# Substitutions in a minibinder against an NADPH-dependent FMN reductase-like protein

The target is an NADPH-dependent FMN reductase-like domain-containing protein from Actinomycetes.

Target sequence: MLACTTRPGALGPAVARWLIDTIAPRAAELGVELVPVALGDLDLPFLDEEEHPSSGVYRHEHTRRWSAIVEAADGFVAVTPEYNYGMPAVLKNALDYLSREWAWKPIGFVSYGNTSAGTRSVQHAKQVVTTLRLVPLGATVAIRIADAVEHGRLRPDPARDAAGVGLLDELVRLCHALRPMRERVRAGTPSGPLPGSYARQLTPDDAPEVTVLQRCC

Starting minibinder sequence: DDDDDADDLFDRFMEYVRRRRDDDDDGDLDDLLRFGALFLIKLRDSDNSAAFRKAIADYFKSIFRLRRR

Modelled complex:
């Protein structure tokens, strides 16, 4: 008698538990706090802010709460399945809600899935996070369900554990490297969108009388 | 003081996370994590560590409706 799930999302708890158990001792050694947040707990509706997040004008309490969390964090690890070659809608929505709060912070990816081990979800997410000026790590962990799961739990795997610890080490090193950059930008940055890319963009308000070209995302 | 209250709520949130990590049969945790998780990283020596703890405390209070009776 065998009940077995192969759906990527059903393994999220096992992957998250594995990651916590694997990296928490190293996080303590490195002097960092590690706070996991289930994406289903964010209580964020589909994006409902009237202003583009680059404006910094947030009208809803759920947005201001999310903004405060992300603004105060130094870095992130996303644990993500792959749904239809892409990231879960809740992750995309959480990313889309904010703008400058993400900038110059590192993000690492732990993915899981069937044949691709969730790596297409990570490639999709990397496109999104780079426009938000998050800095994705080179290090990743990719978990193929068929190789890794036994009886609903992750099979012990010292190489996977070492990869998880190595991901945290790289993340923390990048947190330190980027923090002075954020401090310099905050000291000198006026309110409004971050500069750094140029594209002709549709804006609600595109009749500037200033000769300076605006850059929008 | 708001900072002291925020530290207490932060500690309660971390205990909540720990208990859910240790409990294999918590169906509510399983439902919430099937869409993935975001692990927040905070350098303890940074200037805004109190703001981070307060933001987590406010999140915990708001999302999980923790009320002491």

All structures and binding outcomes described here are computed predictions, not measurements.

Mutant 1. F13Y+L40A alters the binder's first helix and its strand. Phe13 touches target Val35, and Leu40 lies against target Val37, Ile69 and Phe76. The variant is predicted to bind more avidly than the starting design and becomes the running best. Tyr13 keeps the Val35 contact and adds a hydrogen bond to the backbone of target Pro36, while Ala40 retains only the backbone bond to Val35. The new hydroxyl, a less crowded strand or both may be responsible.

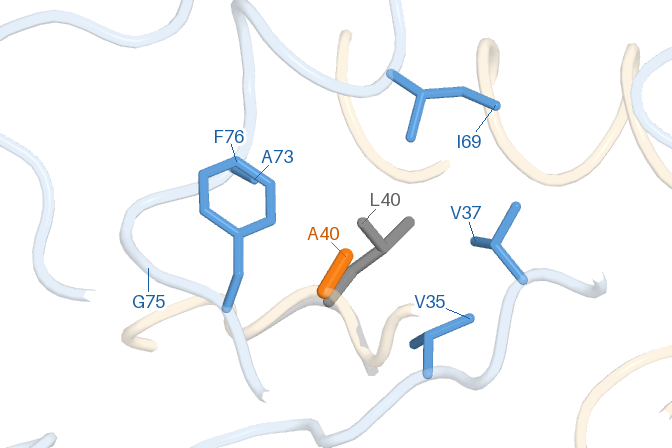
L40A near target Val35, Val37, Ile69 and Phe76, with the old side chain gray, the new one orange and target residues blue. The close-ups each come from a single predicted structure, whose polar contacts are dashed; a bond that most other predictions lack is treated as absent in the text.

Mutant 2. In I41L+D58L, the outgoing Ile41 sits among target Leu34, Gly75, Phe76 and Leu171, and Asp58, in the second helix, grazes target Arg65. If the pair is introduced, binding is expected to stay about the same, so the running best stands. Leu41 preserves the backbone bonds and trades target Phe76 for Val32, and Leu58 remains peripheral. This hydrophobic site seems to accept either isomer.

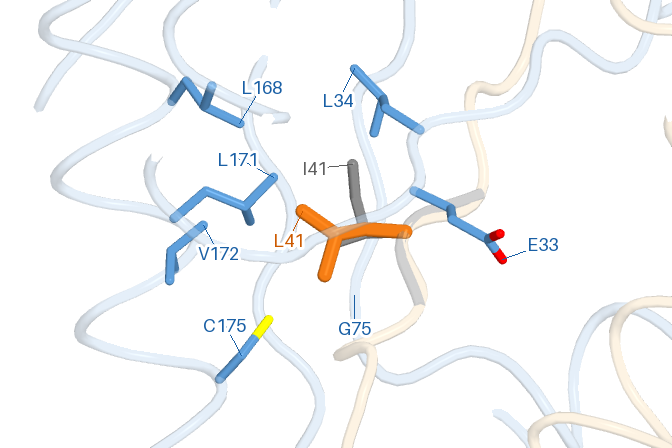
I41L beside target Leu34, Gly75 and Leu171.

Mutant 3. R34M+F39E replaces loop residue Arg34, which only brushes target Pro13, and strand residue Phe39, nestled among target Ala16, Leu19, Ile20, Leu34, Pro36, Val77 and Val79. In summary, the prediction is a setback. Met34 reaches target Gly9, but the Glu39 side chain contacts only Ile20, Pro36 and Val77. Placing a carboxylate in a nonpolar pocket is the likelier cause, since it must shed water without gaining a charged partner.

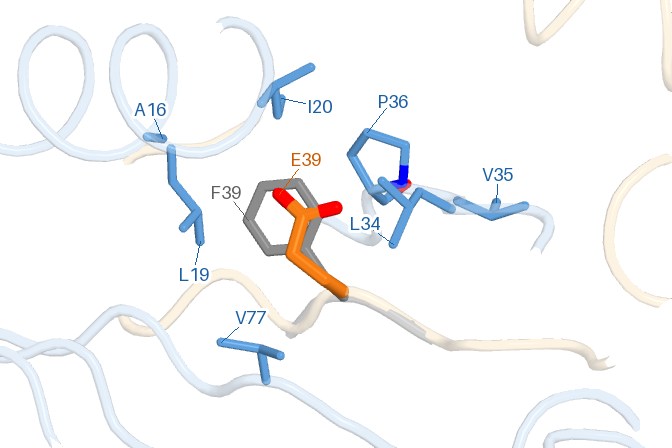
F39E among target Ala16, Leu19, Ile20, Pro36 and Val77.

Mutant 4. L38I+Y59H changes strand residue Leu38, which contacts target Trp66, Phe76, Ala78 and Trp102, and second-helix residue Tyr59, which meets target Val37, Leu42, Ile69 and the Ala38 backbone. Relative to the running best, the pair strengthens the modelled association and is carried forward. Ile38 keeps Trp66 and Phe76 but exchanges the others for target Leu39 and Leu91. His59 loses the Ala38 hydrogen bond and adds target Asp41. Either side chain may fit better, and their effects cannot be separated here.

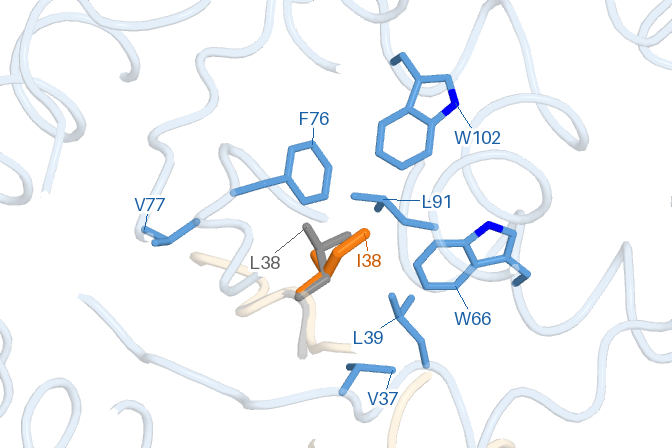
L38I among target Leu39, Trp66, Phe76, Leu91 and Trp102.

Mutant 5. D24Y+F35I falls in the loop before the binder's strand, where Asp24 forms salt bridges with target Arg17 and Arg153, and Phe35 rests against target Tyr83 and Val90. The variant is predicted to bind far less avidly than the running best. No reliable bound arrangement emerges, so its contacts are unknown. Loss of the charge pairing, the aromatic ring or both could account for this.

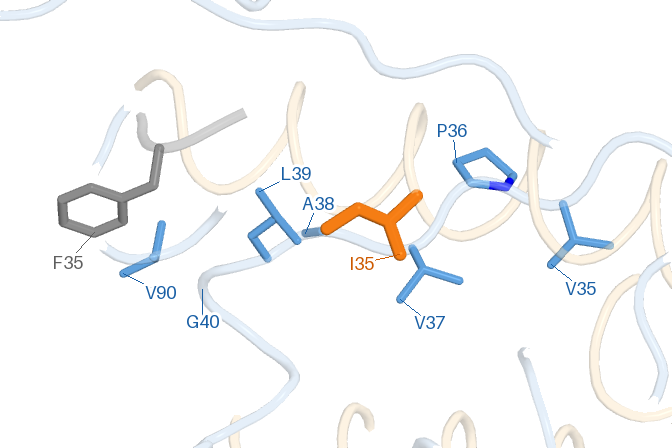
F35I overlaid on the running best's pose, near target Ala38, Leu39, Gly40 and Val90.

Mutant 6. A37L+I63H affects strand residue Ala37, bonded through its backbone to target Val79, and second-helix residue Ile63, which touches target Asp41. With these substitutions, binding is expected to weaken. Yet Leu37 adds contacts with target Pro36, Val37 and Ala38, and His63 hydrogen-bonds to target Asp41 and Asp43. The contacts do not explain the decline, although leucine might crowd the paired strands.

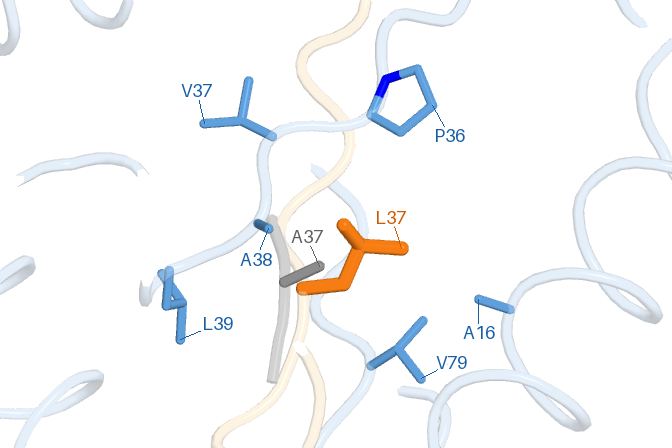
A37L beside target Pro36, Val37, Ala38 and Val79.

Mutant 7. F35L+F52D removes the Phe35 ring from target Tyr83 and Val90, and the second helix's Phe52 ring from target Val35, Ala72 and Ala73. The computed result is a large setback, and the binder cannot be placed on the target with confidence. Aspartate probably suits the nonpolar patch poorly. Position 35 may also contribute, since mutant 5 likewise lacks its ring, but neither mutant isolates it.

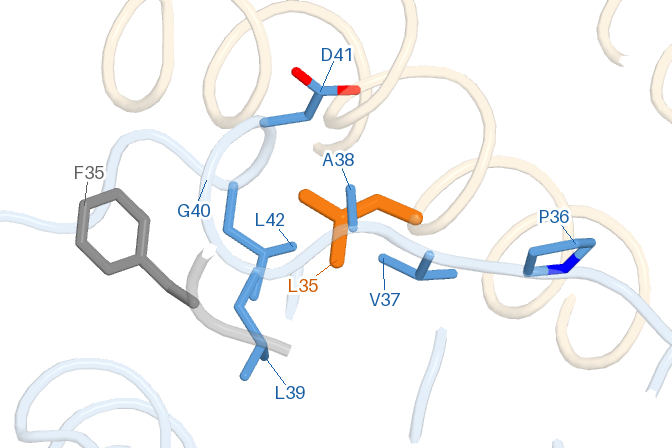
F35L overlaid on the running best's pose, near target Ala38, Leu39, Gly40 and Asp41.

Mutant 8. I41R+S62A replaces Ile41, lodged by target Leu34, Phe76 and Leu171, and Ser62, which hydrogen-bonds from the second helix to target Arg65. Relative to the running best, the predicted association is greatly weakened, with no dependable model of the complex. Because leucine is tolerated at position 41, a long, charged side chain in that hydrophobic site is the main suspect. Losing the serine hydroxyl may add to the cost.

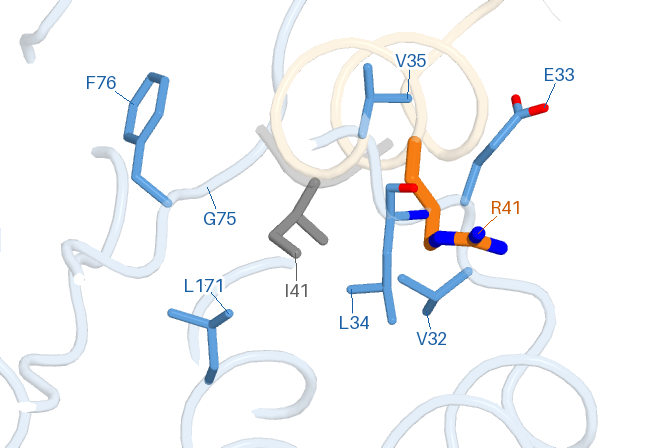
I41R overlaid on the running best's pose, among target Val32, Leu34, Phe76 and Leu171.

Mutant 9. R21M+L33F involves first-helix residue Arg21, which touches target Arg17 and Ile20 and pairs with target Asp21, and loop residue Leu33, which contacts target Pro13. The variant is predicted to bind more avidly and becomes the running best. Met21 gives up the salt bridge but adds target Ala16 and Pro36, while binder Arg18 now pairs with Asp21. Phe33 spreads across target Gly12, Pro13, Ala16, Pro36 and Ala38. Together they appear to cover one nonpolar surface more completely.

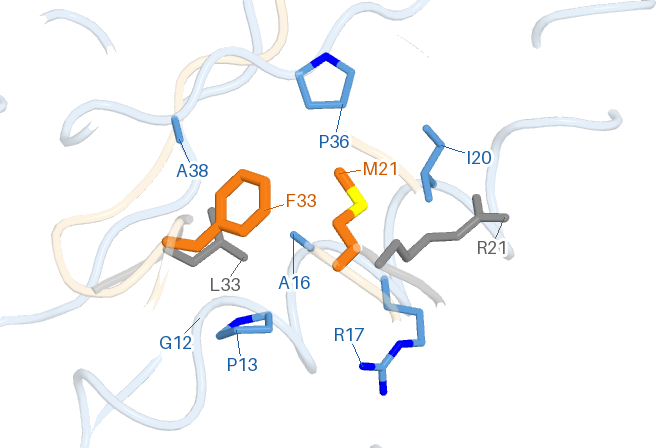
R21M+L33F against target Gly12, Pro13, Ala16, Arg17, Ile20 and Pro36.

Mutant 10. H59L+L66R lies in the second helix, where His59 contacts target Asp41, Leu42 and Ile69, and Leu66 touches target Asp43. If both are introduced, modelled binding stays about the same, and neither is retained. Leu59 keeps only Ile69. Arg66 gains a salt bridge to Asp43 and a bond to the Asp41 backbone, but approaches the like-charged target Arg65. The gains and losses may cancel.

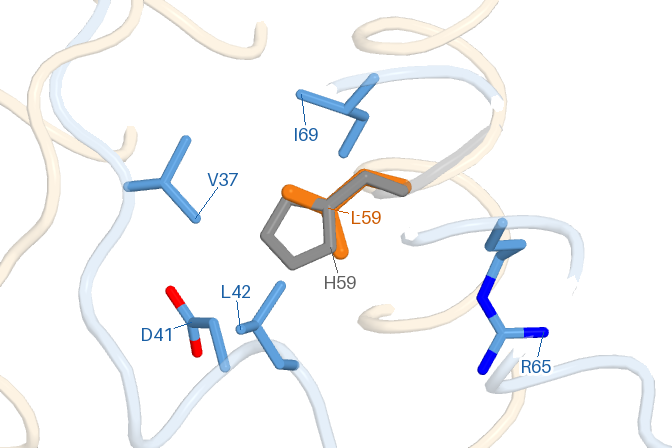
H59L near target Asp41, Leu42 and Ile69.

Mutant 11. Y13R+F39I replaces Tyr13, which engages target Val35 and the Pro36 backbone, and Phe39, surrounded by target Ala16, Leu19, Ile20, Pro36 and Val79. The predicted outcome is a setback. Arg13 makes no lasting contact, and Ile39 gains target Leu34 but loses Ala16 and Val79. Hydrophobicity alone may not replace the reach of the ring at position 39, though the loss of Tyr13 could equally be responsible.

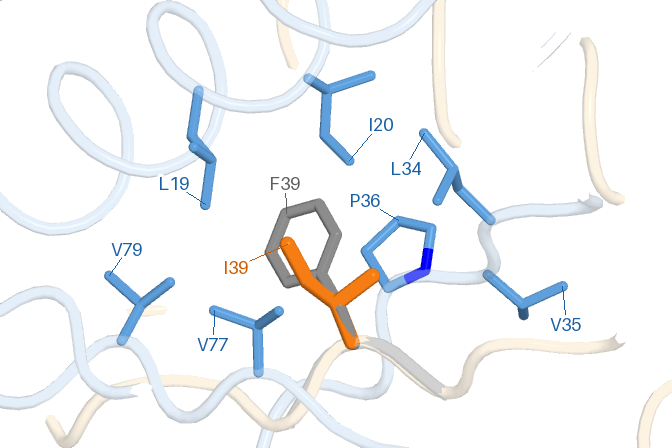
F39I among target Leu19, Ile20, Leu34, Pro36 and Val79.

Mutant 12. F10L+H59R changes first-helix residue Phe10, lying over target Glu33 and Val35, and His59, next to target Asp41, Leu42 and Ile69. Relative to the running best, the pair sharply weakens the computed association. Leu10 keeps only Val35. Arg59 bonds to the backbones of Asp41 and Leu42 but sits close to target Arg65, which loses its contact with binder Ser62. Charge repulsion is a plausible cause, alongside reduced coverage at position 10.

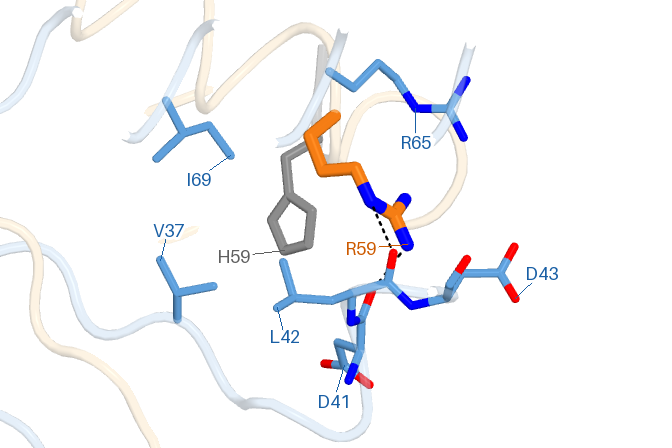
H59R near target Asp41, Leu42, Arg65 and Ile69.

Mutant 13. D22N+D24E alters the junction of the first helix and the loop, where both aspartates now only skim target Arg17. The variant is expected to bind about as well as the running best, which is kept. Asn22 and Glu24 remain just as marginal, consistent with conservative changes at the rim of the interface. The salt bridge from binder Arg18 to target Asp21 disappears without evident cost.

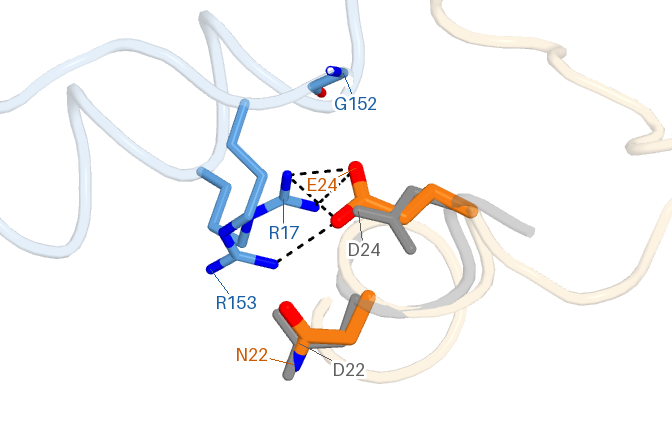
D22N+D24E near target Arg17, Gly152 and Arg153.

Mutant 14. K42R+I63V replaces strand residue Lys42, which pairs with target Asp74 and bonds to the target Ala72 backbone, and Ile63, adjacent to target Asp41. With this pair, predicted binding stays about level, and the running best is unchanged. Arg42 moves its salt bridge to target Glu33 and keeps its backbone bond to that residue, while Val63 still touches Asp41. One acidic partner seems to serve about as well as the other.

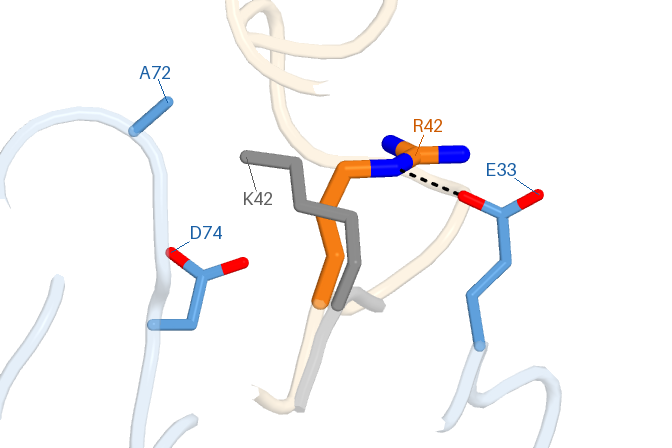
K42R beside target Glu33, Ala72 and Asp74.

Mutant 15. D24L+H59Y removes Asp24, at the fringe of target Arg17, and restores tyrosine where His59 meets target Asp41, Leu42 and Ile69. Overall, the prediction is a setback. Leu24 leans on Arg17 and Tyr59 adds target Val37, but binder Asp31 loses target Pro13, and binder Arg34 loses target Gly9 and Tyr83. The loop may be disturbed without its acidic residue, or histidine may fit position 59 better, which would agree with mutant 4.

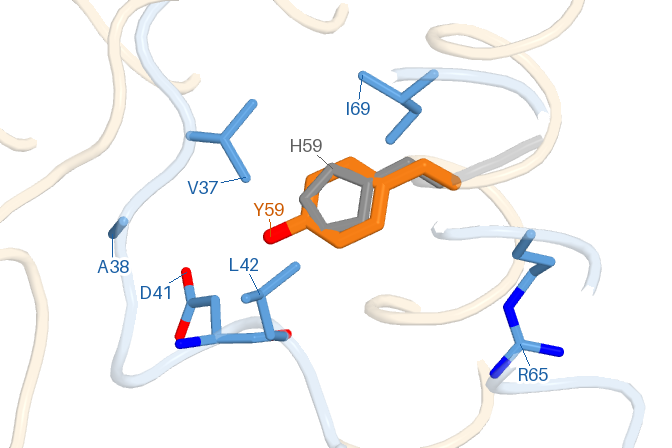
H59Y near target Val37, Asp41, Leu42 and Ile69.

Mutant 16. I38Y+I63R substitutes Ile38, enclosed by target Leu39, Trp66, Phe76 and Leu91, and Ile63, beside target Asp41. Compared with the running best, the modelled association is much weaker. Tyr38 trades Trp66 for target Trp102, and Arg63 forms a salt bridge with Asp41, which loses its hydrogen bond to binder Tyr16. A bulky ring with a polar tip may fit the hydrophobic pocket poorly, although Arg63 could share the blame.

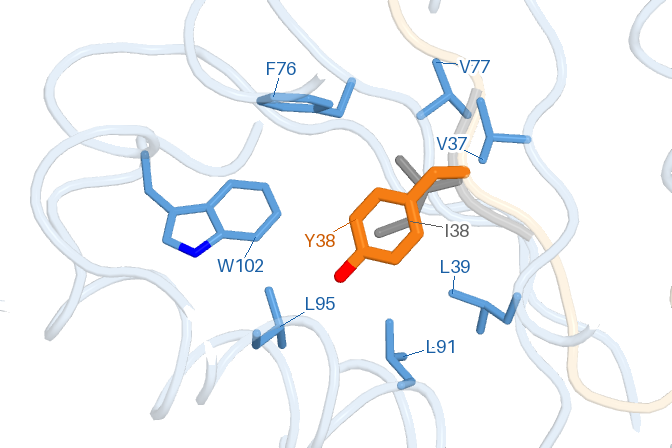
I38Y among target Leu39, Phe76, Leu91 and Trp102.

Mutant 17. K42N+L43F lies at the end of the strand, where Lys42 engages target Ala72 and Asp74, and Leu43 touches target Asp74, Cys175 and His176. The variant is predicted to bind about as well as the running best and is not adopted. Asn42 replaces the Asp74 salt bridge with a hydrogen bond, and Phe43 adds target Val32 and Val172. The backbone bonds persist, suggesting that they matter more here than side-chain identity.

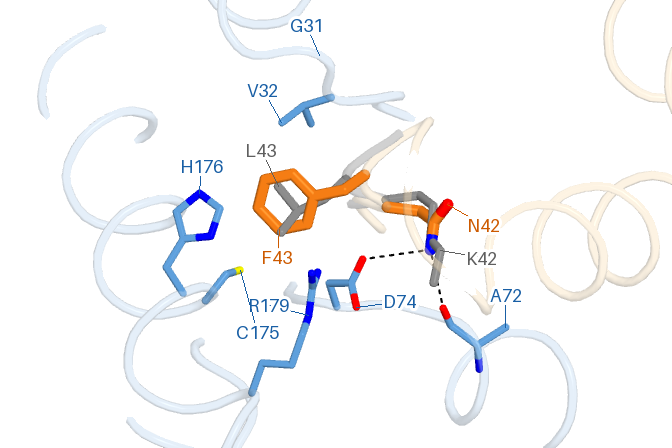
K42N+L43F near target Val32, Ala72, Asp74, Cys175 and His176.

Mutant 18. Y13L+F33L replaces Tyr13, set against target Val35 and Pro36, and Phe33, spanning target Gly12, Pro13, Ala16, Pro36 and Ala38. If these leucines are introduced, binding is expected to weaken greatly. Leu13 has no stable contact with the target, and Leu33 retains only Pro13 and Ala38. Leucine probably lacks the reach and flat surface of the rings, though each position's share is unresolved.

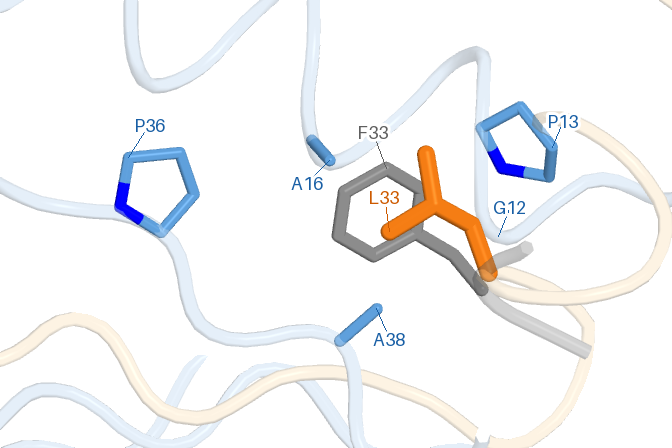
F33L against target Gly12, Pro13, Ala16, Pro36 and Ala38.

The overall best is mutant 9, which carries F13Y+R21M+L33F+L38I+L40A+Y59H. It is predicted to bind far better than the starting design, and its interface is modelled with confidence.

Final sequence: DDDDDADDLFDRYMEYVRRRMDDDDDGDLDDLFRFGAIFAIKLRDSDNSAAFRKAIADHFKSIFRLRRR

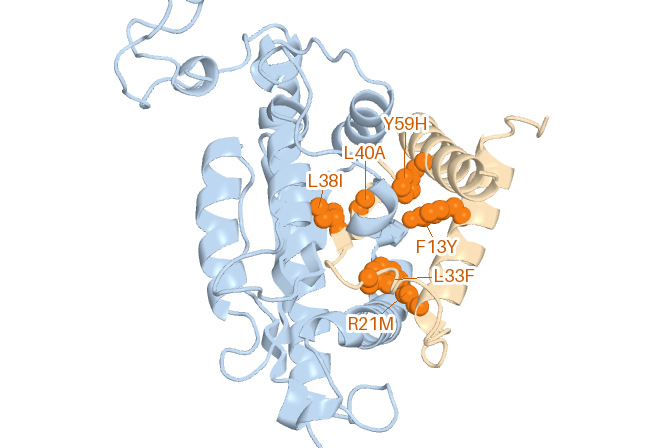
The final complex, with the target pale blue, the binder pale orange and side chains that differ from the start as orange spheres.

The predictions favor a binder whose strand and flanking residues, positions 36 to 44, pair backbone to backbone with target segments Gly31 to Leu39 and Asp74 to Val79. Because substitutions come in pairs, preferences at single positions are inferences. Along the binder's strand, these are alanine at 37 and 40, isoleucine at 38, phenylalanine at 39, and isoleucine or leucine at 41. Position 42 accepts lysine, arginine or asparagine, and 43 accepts leucine or phenylalanine.

Around the strand, the predictions favor binder Tyr13 at target Val35 and Pro36, binder Met21 and Phe33 over target Ala16 and Pro36, and binder His59 beside target Asp41 and Ile69. They also support keeping the binder's Phe10, Phe35 and Phe52, an acidic residue at 24 and a branched aliphatic residue at 63. They disfavor charges at the nonpolar positions 39, 41 and 52, extra bulk at 37 and 38, arginine at 59 next to target Arg65, and loss of the rings at 13 and 33. New polar contacts at the rim do not appear to make up for a poorer fit in the hydrophobic core.